# Reading an Antibody Interface on Acylphosphatase: A Helix, a Tryptophan and a Neighboring Loop

A tryptophan near the end of a helix was the most distinctive residue of this site: broad, aromatic and open to a binder. The target was acylphosphatase from Pseudoscardovia, a member of a family of small enzymes that hydrolyze acylphosphates. The binder was an antibody Fv, with a heavy-chain domain (VH) and a light-chain domain (VL). Structures and outcomes alike were computed, not measured in any assay, so whether any design really binds is unknown.

Target sequence: MDRIRRGYRGAASRETAPAEQTDCTEPSAEQTDPQTYGDGVVRKHIVVTGLVQGVGFRYETLRRARRIGVVGWVRNCMDGSVELEVQGEPLRVASMIEWLWQGPEWSRVDDVTVESIPPLGRLEAESTFIVTR

Starting VH and VL: VH: DVQLQESGPSLVKPSQTLSLTCSVTGDSFLGSPWSWIRKFPGNRLEYMGYVRVLEDPYYNPSLKSRISITRDTSKNQYYLDLNSVTTEDTATYYCANNQLDYWGQGTLVTVSA VL: DIVLTQSPATLSVTPGNSVSLSCRASQSVGDKLHWYQQKSHESPRLLIKYASLLMSGIPSRFSGSGSGTDFTLSINSVETEDFGMYFCQQDKENPYTFGGGTKLEIK

Predicted complex (target, then binder):
């Protein structure tokens, strides 16, 4: 889906209508016996802290993730952090993490906490990168 | 935790290439880019540059085209090459992560005839 | 390049007293100014990130303030373990630069 603005084509995104914040202290649904993974991919759970909400962070994350070629999701948390899951080729995921330490122009990234999690299989993984709630 | 260790020669002759290795070990990888920094006699610190995973490295213009920073992902090693050294390149050389909160112990390189 | 000027070059203090170290940038760095301590024969240690964010494990007697071009590192009730070199560093733009350092020594 293309978006229109300088360097970002198309109208505003219509893929998601993200909630303003989510309570990230509650666990996501978990698999009780997961053997899910993709060939040659890694999946990371990431929490970004700092001045990272209200600065276009989720939007720029989506653009960067799609440019790099990784899948997953990003959301705002009620504690002021931004949470992600990112899946893709190891070097592409590493490149995504490098960008998250910088963030968009108006942000201040204080910390990026990364945890390896089992990859989702081909049929379960996101087909692209999305903003979620 | 992450540990960084510089290795390489402690003595290099003028006009030669200074080559150093940073070996990264530990329970976590703090991301990239990885940086090289040097400290001259007299306590002046100079940021030399960094290497990125999928984009071009950055080099301090003060080093012009003399510097190369590369990586070997299979060995988790990062390399500094500095060409055409002079005695003014005598310094303690450090590798560090991109946030500059994990540093190696440093290695003194003396450039002398 | 952004020049960071630290003053004083040497600061002599009796343990228990408080001190302030100055770092001035040749142009605005916003809050992208960081403070390091380096003791003899050790690597630099990050104390404060983004002018005022105290790093985990750093004693609360350390604090930072300022923005733009004028920054201060304060140490309340200096302890003997605090003596050494202090550097400021900016990462607002490449090349990243360091100040010339302030040596904190016992009076």
């Amino acid at each position: 889906m293309d978006r229109i603005r300088r360097g970002y084509r198309g109208a505003a995104s219509r893929e998601t209508a993200p909630a303003e914040q989510t309570d990230c202290t509650e666990p996501s649904a978990e698999q009780t016996d997961p053997q899910t993974y993709g060939d040659g991919v890694v999946r990371k759970h990431i929490v970004v802290t700092g001045l990272v909400q209200g600065v276009g962070f989720r939007y720029e994350t989506l653009r960067r993730a799609r440019r790099i070629g990784v899948v997953g999701w990003v959301r705002n948390c009620m504690d002021g952090s931004v949470e992600l899951e990112v899946q893709g080729e190891p070097l592409r995921v590493a490149s995504m993490i490098e960008w998250l330490w910088q963030g968009p122009e108006w942000s201040r990234v204080d910390d990026v906490t990364v945890e390896s999690i089992p990859p989702l299989g081909r049929l379960e993984a996101e087909s692209t990168f999305i903003v979620t709630r | 935790d992450v540990q960084l260790q510089e290795s390489g020669p402690s003595l290099v002759k003028p006009s030669q290439t200074l080559s150093l290795t940073c070996s990264v070990t530990g329970d976590s990888f703090l991301g990239s880019p990885w940086s090289w920094i040097r400290k001259f006699p007299g306590n002046r610190l100079e940021y030399m540059g960094y290497v990125r995973v999928l984009e071009d490295p950055y080099y301090n213009p003060s080093l012009k085209s003399r510097i190369s920073i590369t990586r070997d992902t299979s060995k988790n090693q990062y390399y500094l090459d500095l060409n055409s050294v002079t005695t003014e390149d005598t310094a303690t050389y450090y590798c560090a992560n991109n946030q500059l909160d994990y540093w190696g112990q440093g290695t003194l390189v003396t450039v002398s005839a | 390049d952004i020049v960071l000027t630290q003053s004083p070059a040497t600061l002599s203090v009796t343990p228990g007293n408080s001190v302030s170290l100055s770092c001035r940038a040749s142009q605005s760095v916003g809050d992208k100014l960081h403070w390091y301590q380096q003791k003899s024969h050790e690597s630099p240690r990050l104390l404060i990130k983004y002018a005022s964010l105290l790093m985990s494990g750093i004693p609360s007697r350390f604090s930072g303030s300022g923005s733009g071009t004028d920054f201060t590192l304060s140490i309340n009730s200096v302890e003997t373990e605090d003596f050494g070199m202090y550097f400021c560093q900016q990462d607002k733009e490449n090349p990243y630069t360091f100040g010339g350092g302030t040596k904190l020594e016992i009076k």

Residues are numbered sequentially along each chain, not by an antibody scheme. The tryptophan is Trp101 of the target. Its helix also offered Leu91, Arg92, Ala94, Ser95, Ile97 and Glu98, and beyond it ran a loop with Glu105, Trp106, Arg108 and Val109, leading to Asp110 on a strand. In the starting model, VH covered the helix and VL the loop. VH Glu55 also formed a salt bridge with the target's Arg64, on another helix. Each variant below was compared with the working design, the best found up to that point.

## Helix, tryptophan and the VL edge

The first variant put glutamate in place of VH Leu54, valine in place of VH Gln99 and tyrosine in place of VL Leu53. With these mutations, the complex was predicted to form far less readily, and the working design stayed as it was. Leu54 had rested on the target's Leu91 and Arg92, Gln99 on Trp101, and VL Leu53 on Asp110. The model found no dependable placement for the replacements. One likely factor was the exchange of a greasy leucine for a charged side chain beside Leu91, but the three mutations cannot be separated.

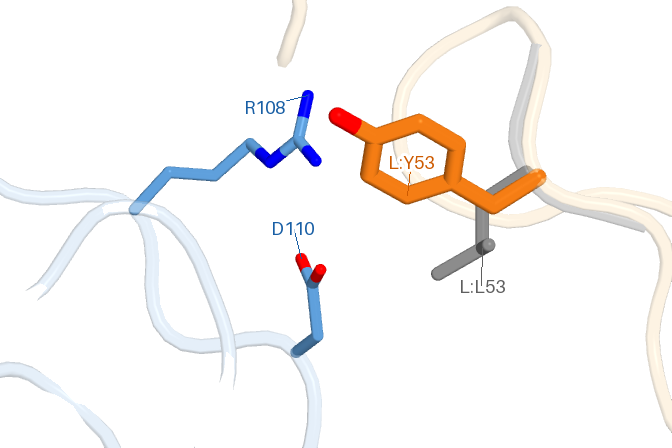
Tyrosine in place of VL Leu53, laid onto the earlier pose, with the old side chain in gray, the new one in orange and the target's Arg108 and Asp110 in blue. Each close-up shows one of several predicted models, with close polar atoms joined by dashes; the discussion ignores those that don't recur across predictions.

The next variant carried isoleucine in place of VH Leu30, isoleucine in place of VH Val53 and threonine in place of VL Asp31. In summary, a neutral change by prediction; the working design was kept. Ile53 held Val53's contacts with the target's Leu91, Ala94 and Glu98 and added Ser95, with its backbone now hydrogen-bonded to both Ser95 and Glu98. Ile30 only grazed Ala94 and Ile97. Thr31, having no charge, gave up the salt bridge to Arg108, and in the shifted pose VL Leu53 left Asp110. Gains and losses may have canceled.

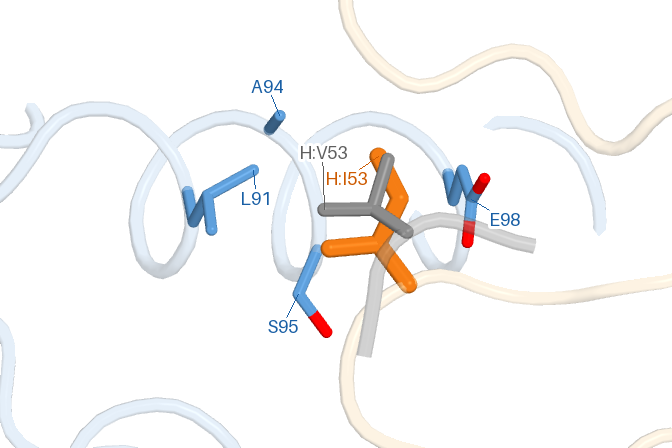
Isoleucine in place of VH Val53, with the target's Leu91, Ala94, Ser95 and Glu98.

Three VH mutations came next: arginine in place of Ser32, tyrosine in place of Arg52 and histidine in place of Val53. Together they were predicted to weaken binding to the target by a wide margin, and the working design did not change. Ser32 and Arg52 had made only slight contact with the target's Glu98, while Val53 lay against Leu91, Ala94 and Glu98. None of the new side chains could be placed with confidence. Histidine, larger and more polar than valine, may have suited the greasy part of the helix poorly, though its companions could also be to blame.

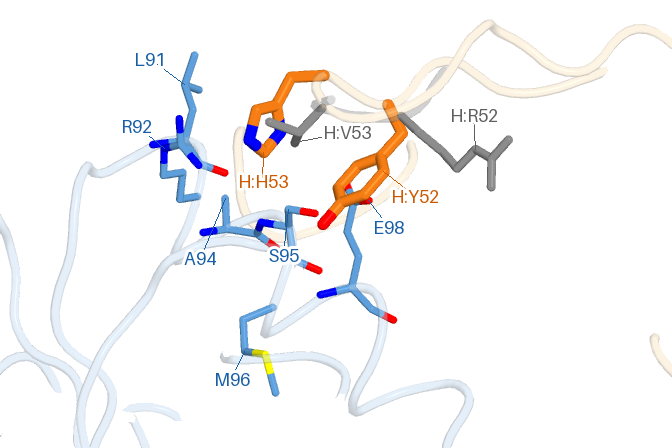
Tyrosine in place of VH Arg52 and histidine in place of VH Val53, laid onto the earlier pose, near the target's Leu91, Ala94, Ser95 and Glu98.

## CDR-H3 and the CDR-H2 tip

Aspartate in place of VH Asn98 was tested alone. One would expect this variant, compared with the working design, to bind the target much more weakly, so it was not adopted. Asn98 sat in CDR-H3 without a steady contact to the target, and the model gave Asp98 no reliable position. The two side chains are nearly the same size, which leaves the added negative charge as the obvious difference, but the contacts do not show why it mattered.

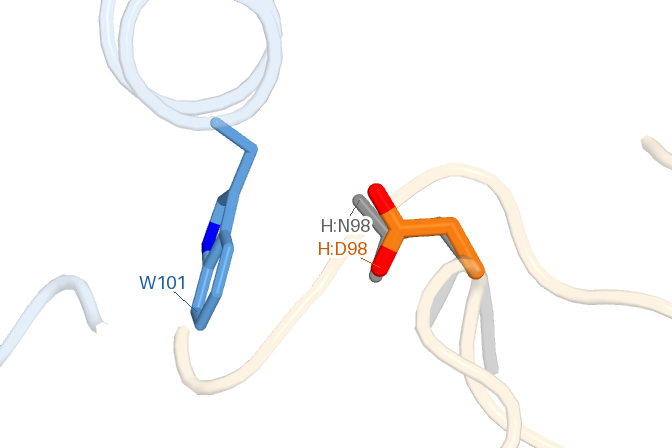
Aspartate in place of VH Asn98, with the target's Trp101.

Phenylalanine in place of VH Leu54 was likewise a single mutation. Predicted target binding was greatly diminished, and Leu54 remained in the working design. The leucine had lain on the target's Leu91 and Arg92; the phenylalanine had no trustworthy pose there. Since both side chains are hydrophobic, size and shape are the likelier problem: a bulky ring may not fit where a leucine does.

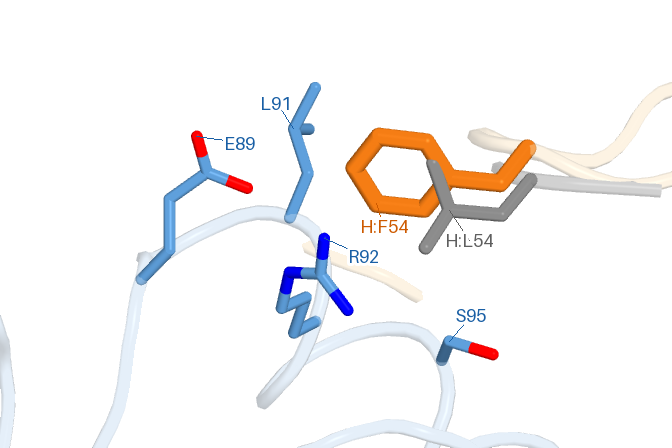
Phenylalanine in place of VH Leu54, laid onto the earlier pose, near the target's Leu91, Arg92 and Ser95.

The next variant combined asparagine in place of VH Arg52, lysine in place of VH Gln99 and isoleucine in place of VL Leu53. Relative to the working design, these mutations made the predicted interaction with the target far weaker, and none was kept. Arg52 had brushed Glu98, Gln99 had covered part of Trp101, and VL Leu53 had touched Asp110. All three replacements were left without a settled position. Losing the positive charge of Arg52 near Glu98 may have contributed, but nothing here isolates it.

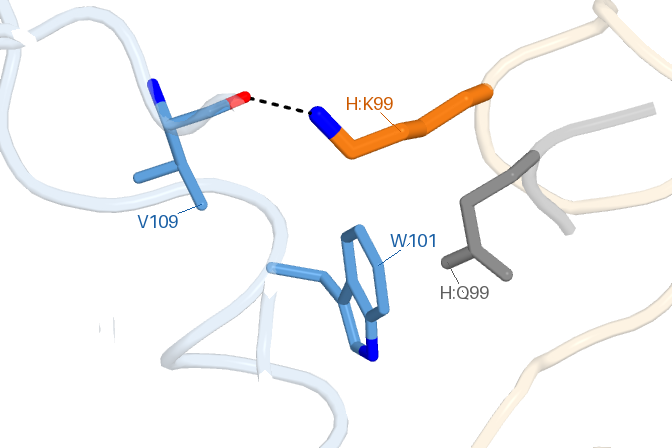
Lysine in place of VH Gln99, with the target's Trp101 and Val109.

## The loop facing VL

This variant placed proline at VH Gly31, tryptophan at VL Gly30 and phenylalanine at VL Tyr50. With these mutations, the complex was predicted to form more readily, and the variant became the working design. Neither glycine had held a steady contact. Pro31 now met the target's Ile97, and Trp30 lay against Trp106. Phe50 kept Tyr50's contacts with Arg108 and Val109 but lost the side chain's hydrogen bond to the backbone of Val109, and VL Leu53 moved off Asp110. The new hydrophobic contacts plausibly outweighed these losses, although no single mutation can claim the gain.

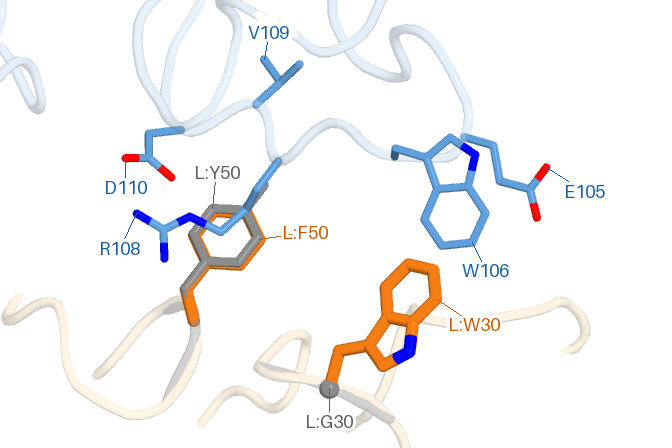
Phenylalanine in place of VL Tyr50 and tryptophan in place of VL Gly30, with the old binder laid onto the new pose, near the target's Trp106, Arg108 and Val109.

From that design, a variant took threonine in place of VH Asp27, histidine in place of VH Arg52 and glutamine in place of VL Phe50. In summary, a large setback by prediction, and the working design stood. Phe50 had been lying on the target's Arg108 and Val109, Arg52 had just reached Glu98, and Asp27 had touched nothing steadily. The model could not place their successors securely. Glutamine offers no aromatic surface to the loop, which may be part of the reason.

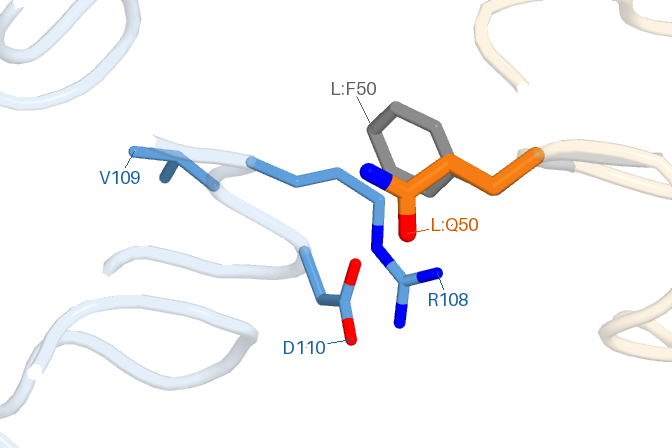
Glutamine in place of VL Phe50, laid onto the earlier pose, with the target's Arg108, Val109 and Asp110.

## CDR-H1 and CDR-H2 along the helix

Histidine in place of VH Val53 returned, now with glutamine in place of VH Tyr102. The pair was predicted to weaken binding to the target severely, and the working design was retained. Val53 had contacted the target's Leu91 and Glu98, its backbone hydrogen-bonded to Glu98; Tyr102 had no steady contact. Neither new residue was positioned with confidence. Histidine's polarity beside Leu91 again offers a possible reason, with Tyr102 as a second suspect.

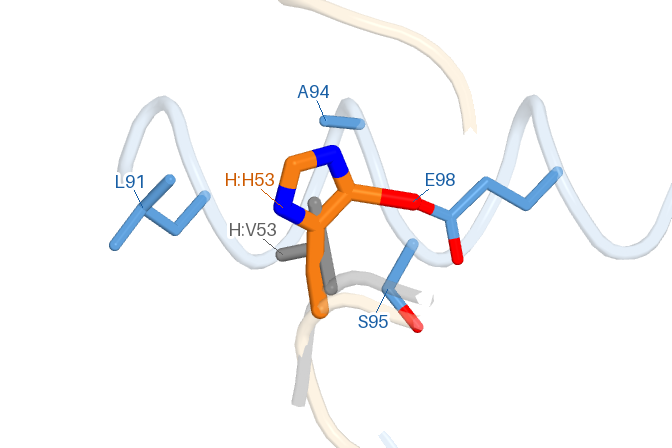
Histidine in place of VH Val53, with the target's Leu91, Ala94, Ser95 and Glu98.

The following variant had tryptophan in place of VH Leu30 and methionine in place of VH Val53. One would expect it, compared with the working design, to bind the target much more weakly, and it was set aside. Trp30 made the same faint contact with the target's Trp101 that Leu30 had. Met53 kept its backbone hydrogen bond to Glu98 but exchanged Leu91 for Ala94 and Ser95 as the pose shifted. These modest rearrangements do not explain so large a drop.

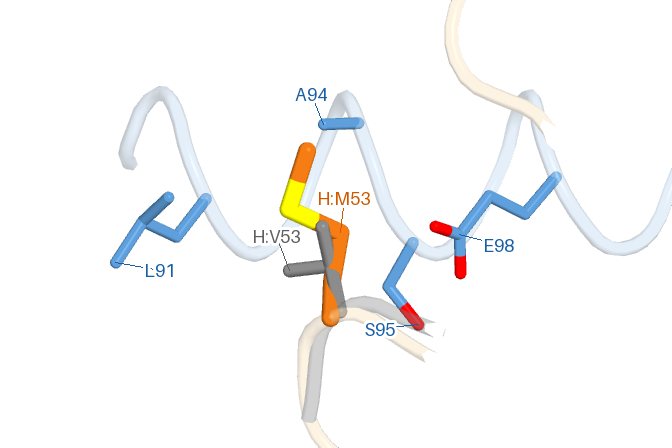
Methionine in place of VH Val53, with the target's Leu91, Ala94, Ser95 and Glu98.

Next came asparagine in place of VH Ser32 and arginine in place of VH Val53. Predicted target binding was greatly diminished, and the working design was unchanged. Ser32 had barely met the target's Glu98, and Val53 had held its place on Leu91 and Glu98. The model was unsure of both replacements. A long, charged arginine is a poor match for Leu91, a reasonable inference that the pairing leaves unproven.

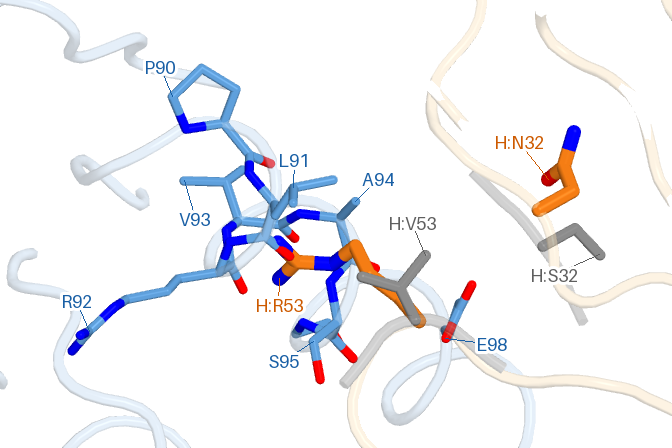
Arginine in place of VH Val53 and asparagine in place of VH Ser32, laid onto the earlier pose, near the target's Leu91, Ala94, Ser95 and Glu98.

Leucine in place of VH Pro31 was then joined with tyrosine in place of VL Phe50. Relative to the working design, these mutations made the predicted interaction with the target plainly weaker, and both were dropped. Leu31 lost the contact with Ile97 that Pro31 had made. Tyr50 regained its side chain's hydrogen bond to the backbone of Val109 and stayed on Arg108, but no longer rested on Val109. The lost hydrophobic contacts may have cost more than the hydrogen bond returned.

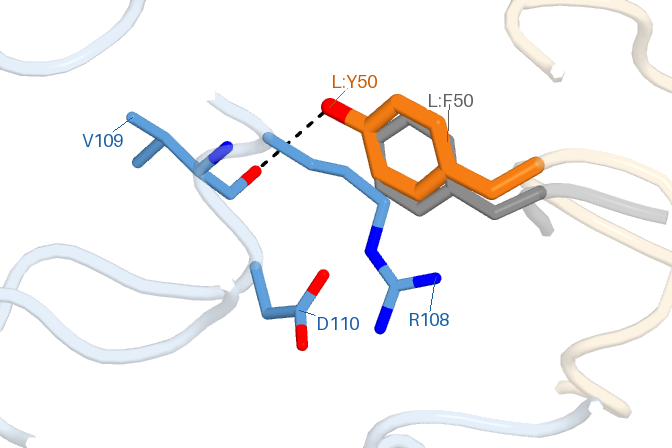
Tyrosine in place of VL Phe50, with the target's Arg108, Val109 and Asp110.

## Both edges of the site

Asparagine in place of VH Ser32 appeared again, this time with arginine in place of VL Trp30. With these mutations, the complex was predicted to form more readily, and the variant became the working design. Asn32 had light contact with the target's Glu98 and Trp101. Arg30 stayed against Trp106, as the tryptophan had, and its side chain also hydrogen-bonded to the backbone of Glu105. As the pose shifted, VH Glu55 gained a salt bridge with Arg67. Arginine's ability to cover an aromatic ring and also form hydrogen bonds may have helped, but Asn32 shares the credit.

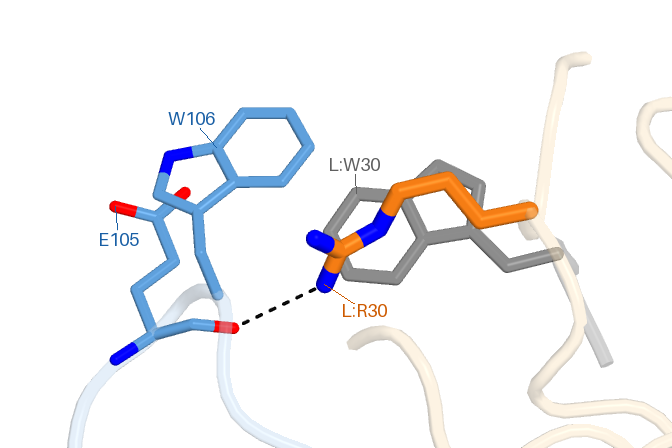
Arginine in place of VL Trp30, with the target's Glu105 and Trp106.

The next variant had tyrosine in place of VH Gln99 and glutamate in place of VL Phe50. In summary, a large setback by prediction; neither mutation was carried forward. Gln99 had lain on the target's Trp101, and Phe50 on Arg108, Val109 and Asp110. No firm placement emerged for either newcomer. Glutamate lacks phenylalanine's aromatic surface, a plausible cost, but the part played by Tyr99 is unknown.

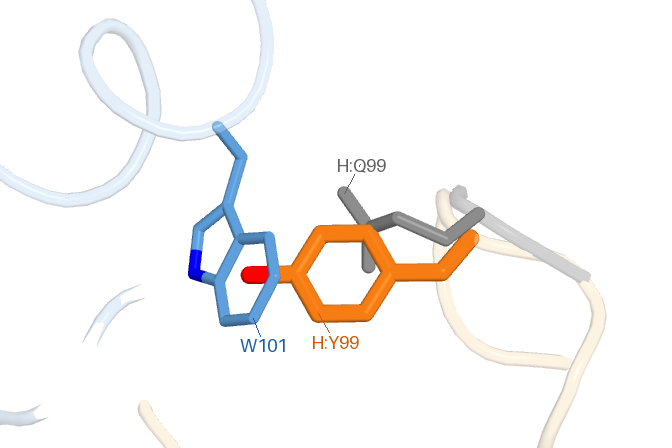
Tyrosine in place of VH Gln99, laid onto the earlier pose, with the target's Trp101.

## CDR-H2 and CDR-H3 at the helix end

Histidine in place of VH Arg52 was tested alone. It was predicted to weaken binding to the target greatly, so Arg52 stayed. The arginine sat close to the target's Arg64, a like charge, and the histidine had no dependable pose. On charge alone, removing the arginine might have been expected to help; the contacts do not explain why it did not.

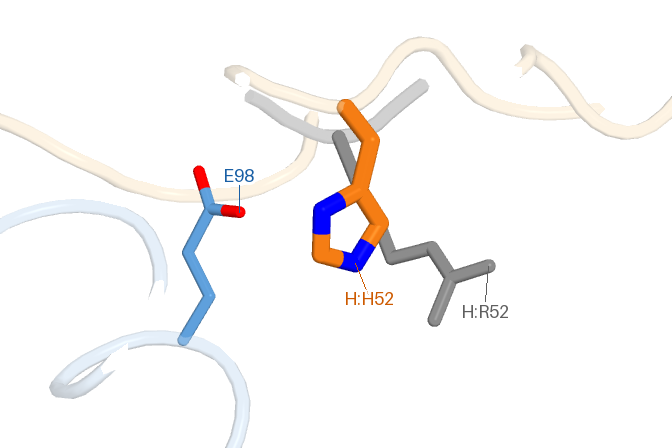
Histidine in place of VH Arg52, with the target's Glu98.

Tyrosine in place of VH Asn98 was also a single mutation. One would expect this variant, compared with the working design, to bind the target more tightly, and it was adopted. Asn98 had made no steady contact, whereas Tyr98 lay on the target's Trp101 and Gln102. In the shifted pose, VH Tyr50 and Arg52 each gained a hydrogen bond to Gln102. An aromatic side chain beside Trp101 is a natural match, and here the gain belongs to one mutation.

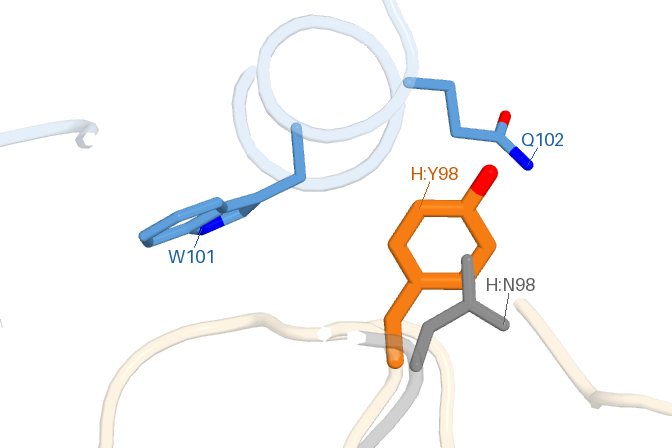
Tyrosine in place of VH Asn98, with the old binder laid onto the new pose, near the target's Trp101 and Gln102.

## The finished interface

This last variant was the best overall, predicted to bind far better than the starting design. It carried Pro31, Asn32 and Tyr98 in VH, and Arg30 and Phe50 in VL.

Final VH and VL: VH: DVQLQESGPSLVKPSQTLSLTCSVTGDSFLPNPWSWIRKFPGNRLEYMGYVRVLEDPYYNPSLKSRISITRDTSKNQYYLDLNSVTTEDTATYYCANYQLDYWGQGTLVTVSA VL: DIVLTQSPATLSVTPGNSVSLSCRASQSVRDKLHWYQQKSHESPRLLIKFASLLMSGIPSRFSGSGSGTDFTLSINSVETEDFGMYFCQQDKENPYTFGGGTKLEIK

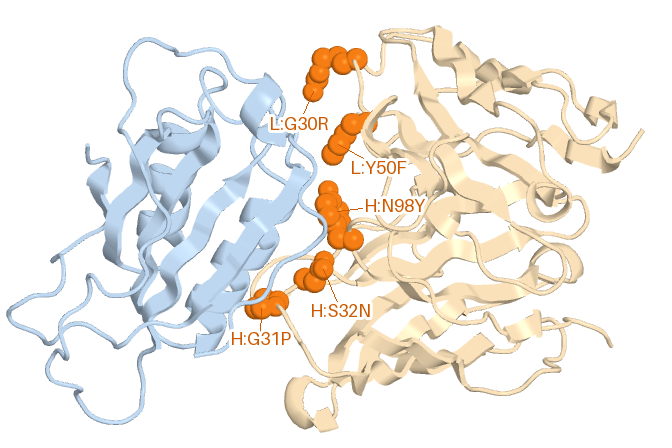
The whole final complex, with the target in pale blue, the binder in pale orange and the side chains that differ from the start as orange spheres.

## What this target wants from a binder

Along the helix, the predictions favor compact aliphatic side chains in CDR-H2. At VH 54, leucine is the safe choice: phenylalanine failed alone, and glutamate failed in company. At VH 53, valine served throughout and isoleucine was tolerated; histidine, arginine and methionine all came with large losses, though always beside other mutations. VH Glu55, never varied, is worth keeping for its salt bridges to Arg64 and Arg67.

VH Arg52 should stay. Histidine failed there alone, for reasons the contacts leave open, and in the final model the arginine hydrogen-bonds to Gln102. Around Trp101, the predictions favor an aromatic residue at VH 98 and warn against aspartate. Gln99 is best left alone, since valine, lysine and tyrosine all appeared in much weaker variants, none tested singly. Proline at VH 31 is favored more tentatively, for its contact with Ile97.

Facing the loop, VL 50 calls for an aromatic side chain. Phenylalanine is modestly preferred to tyrosine, while glutamine and glutamate accompanied large losses. At VL 30, a side chain that can cover Trp106 is favored, with arginine adding a hydrogen bond to the loop's backbone. Those VL preferences rest on combined mutations, so they are good candidates for testing one at a time.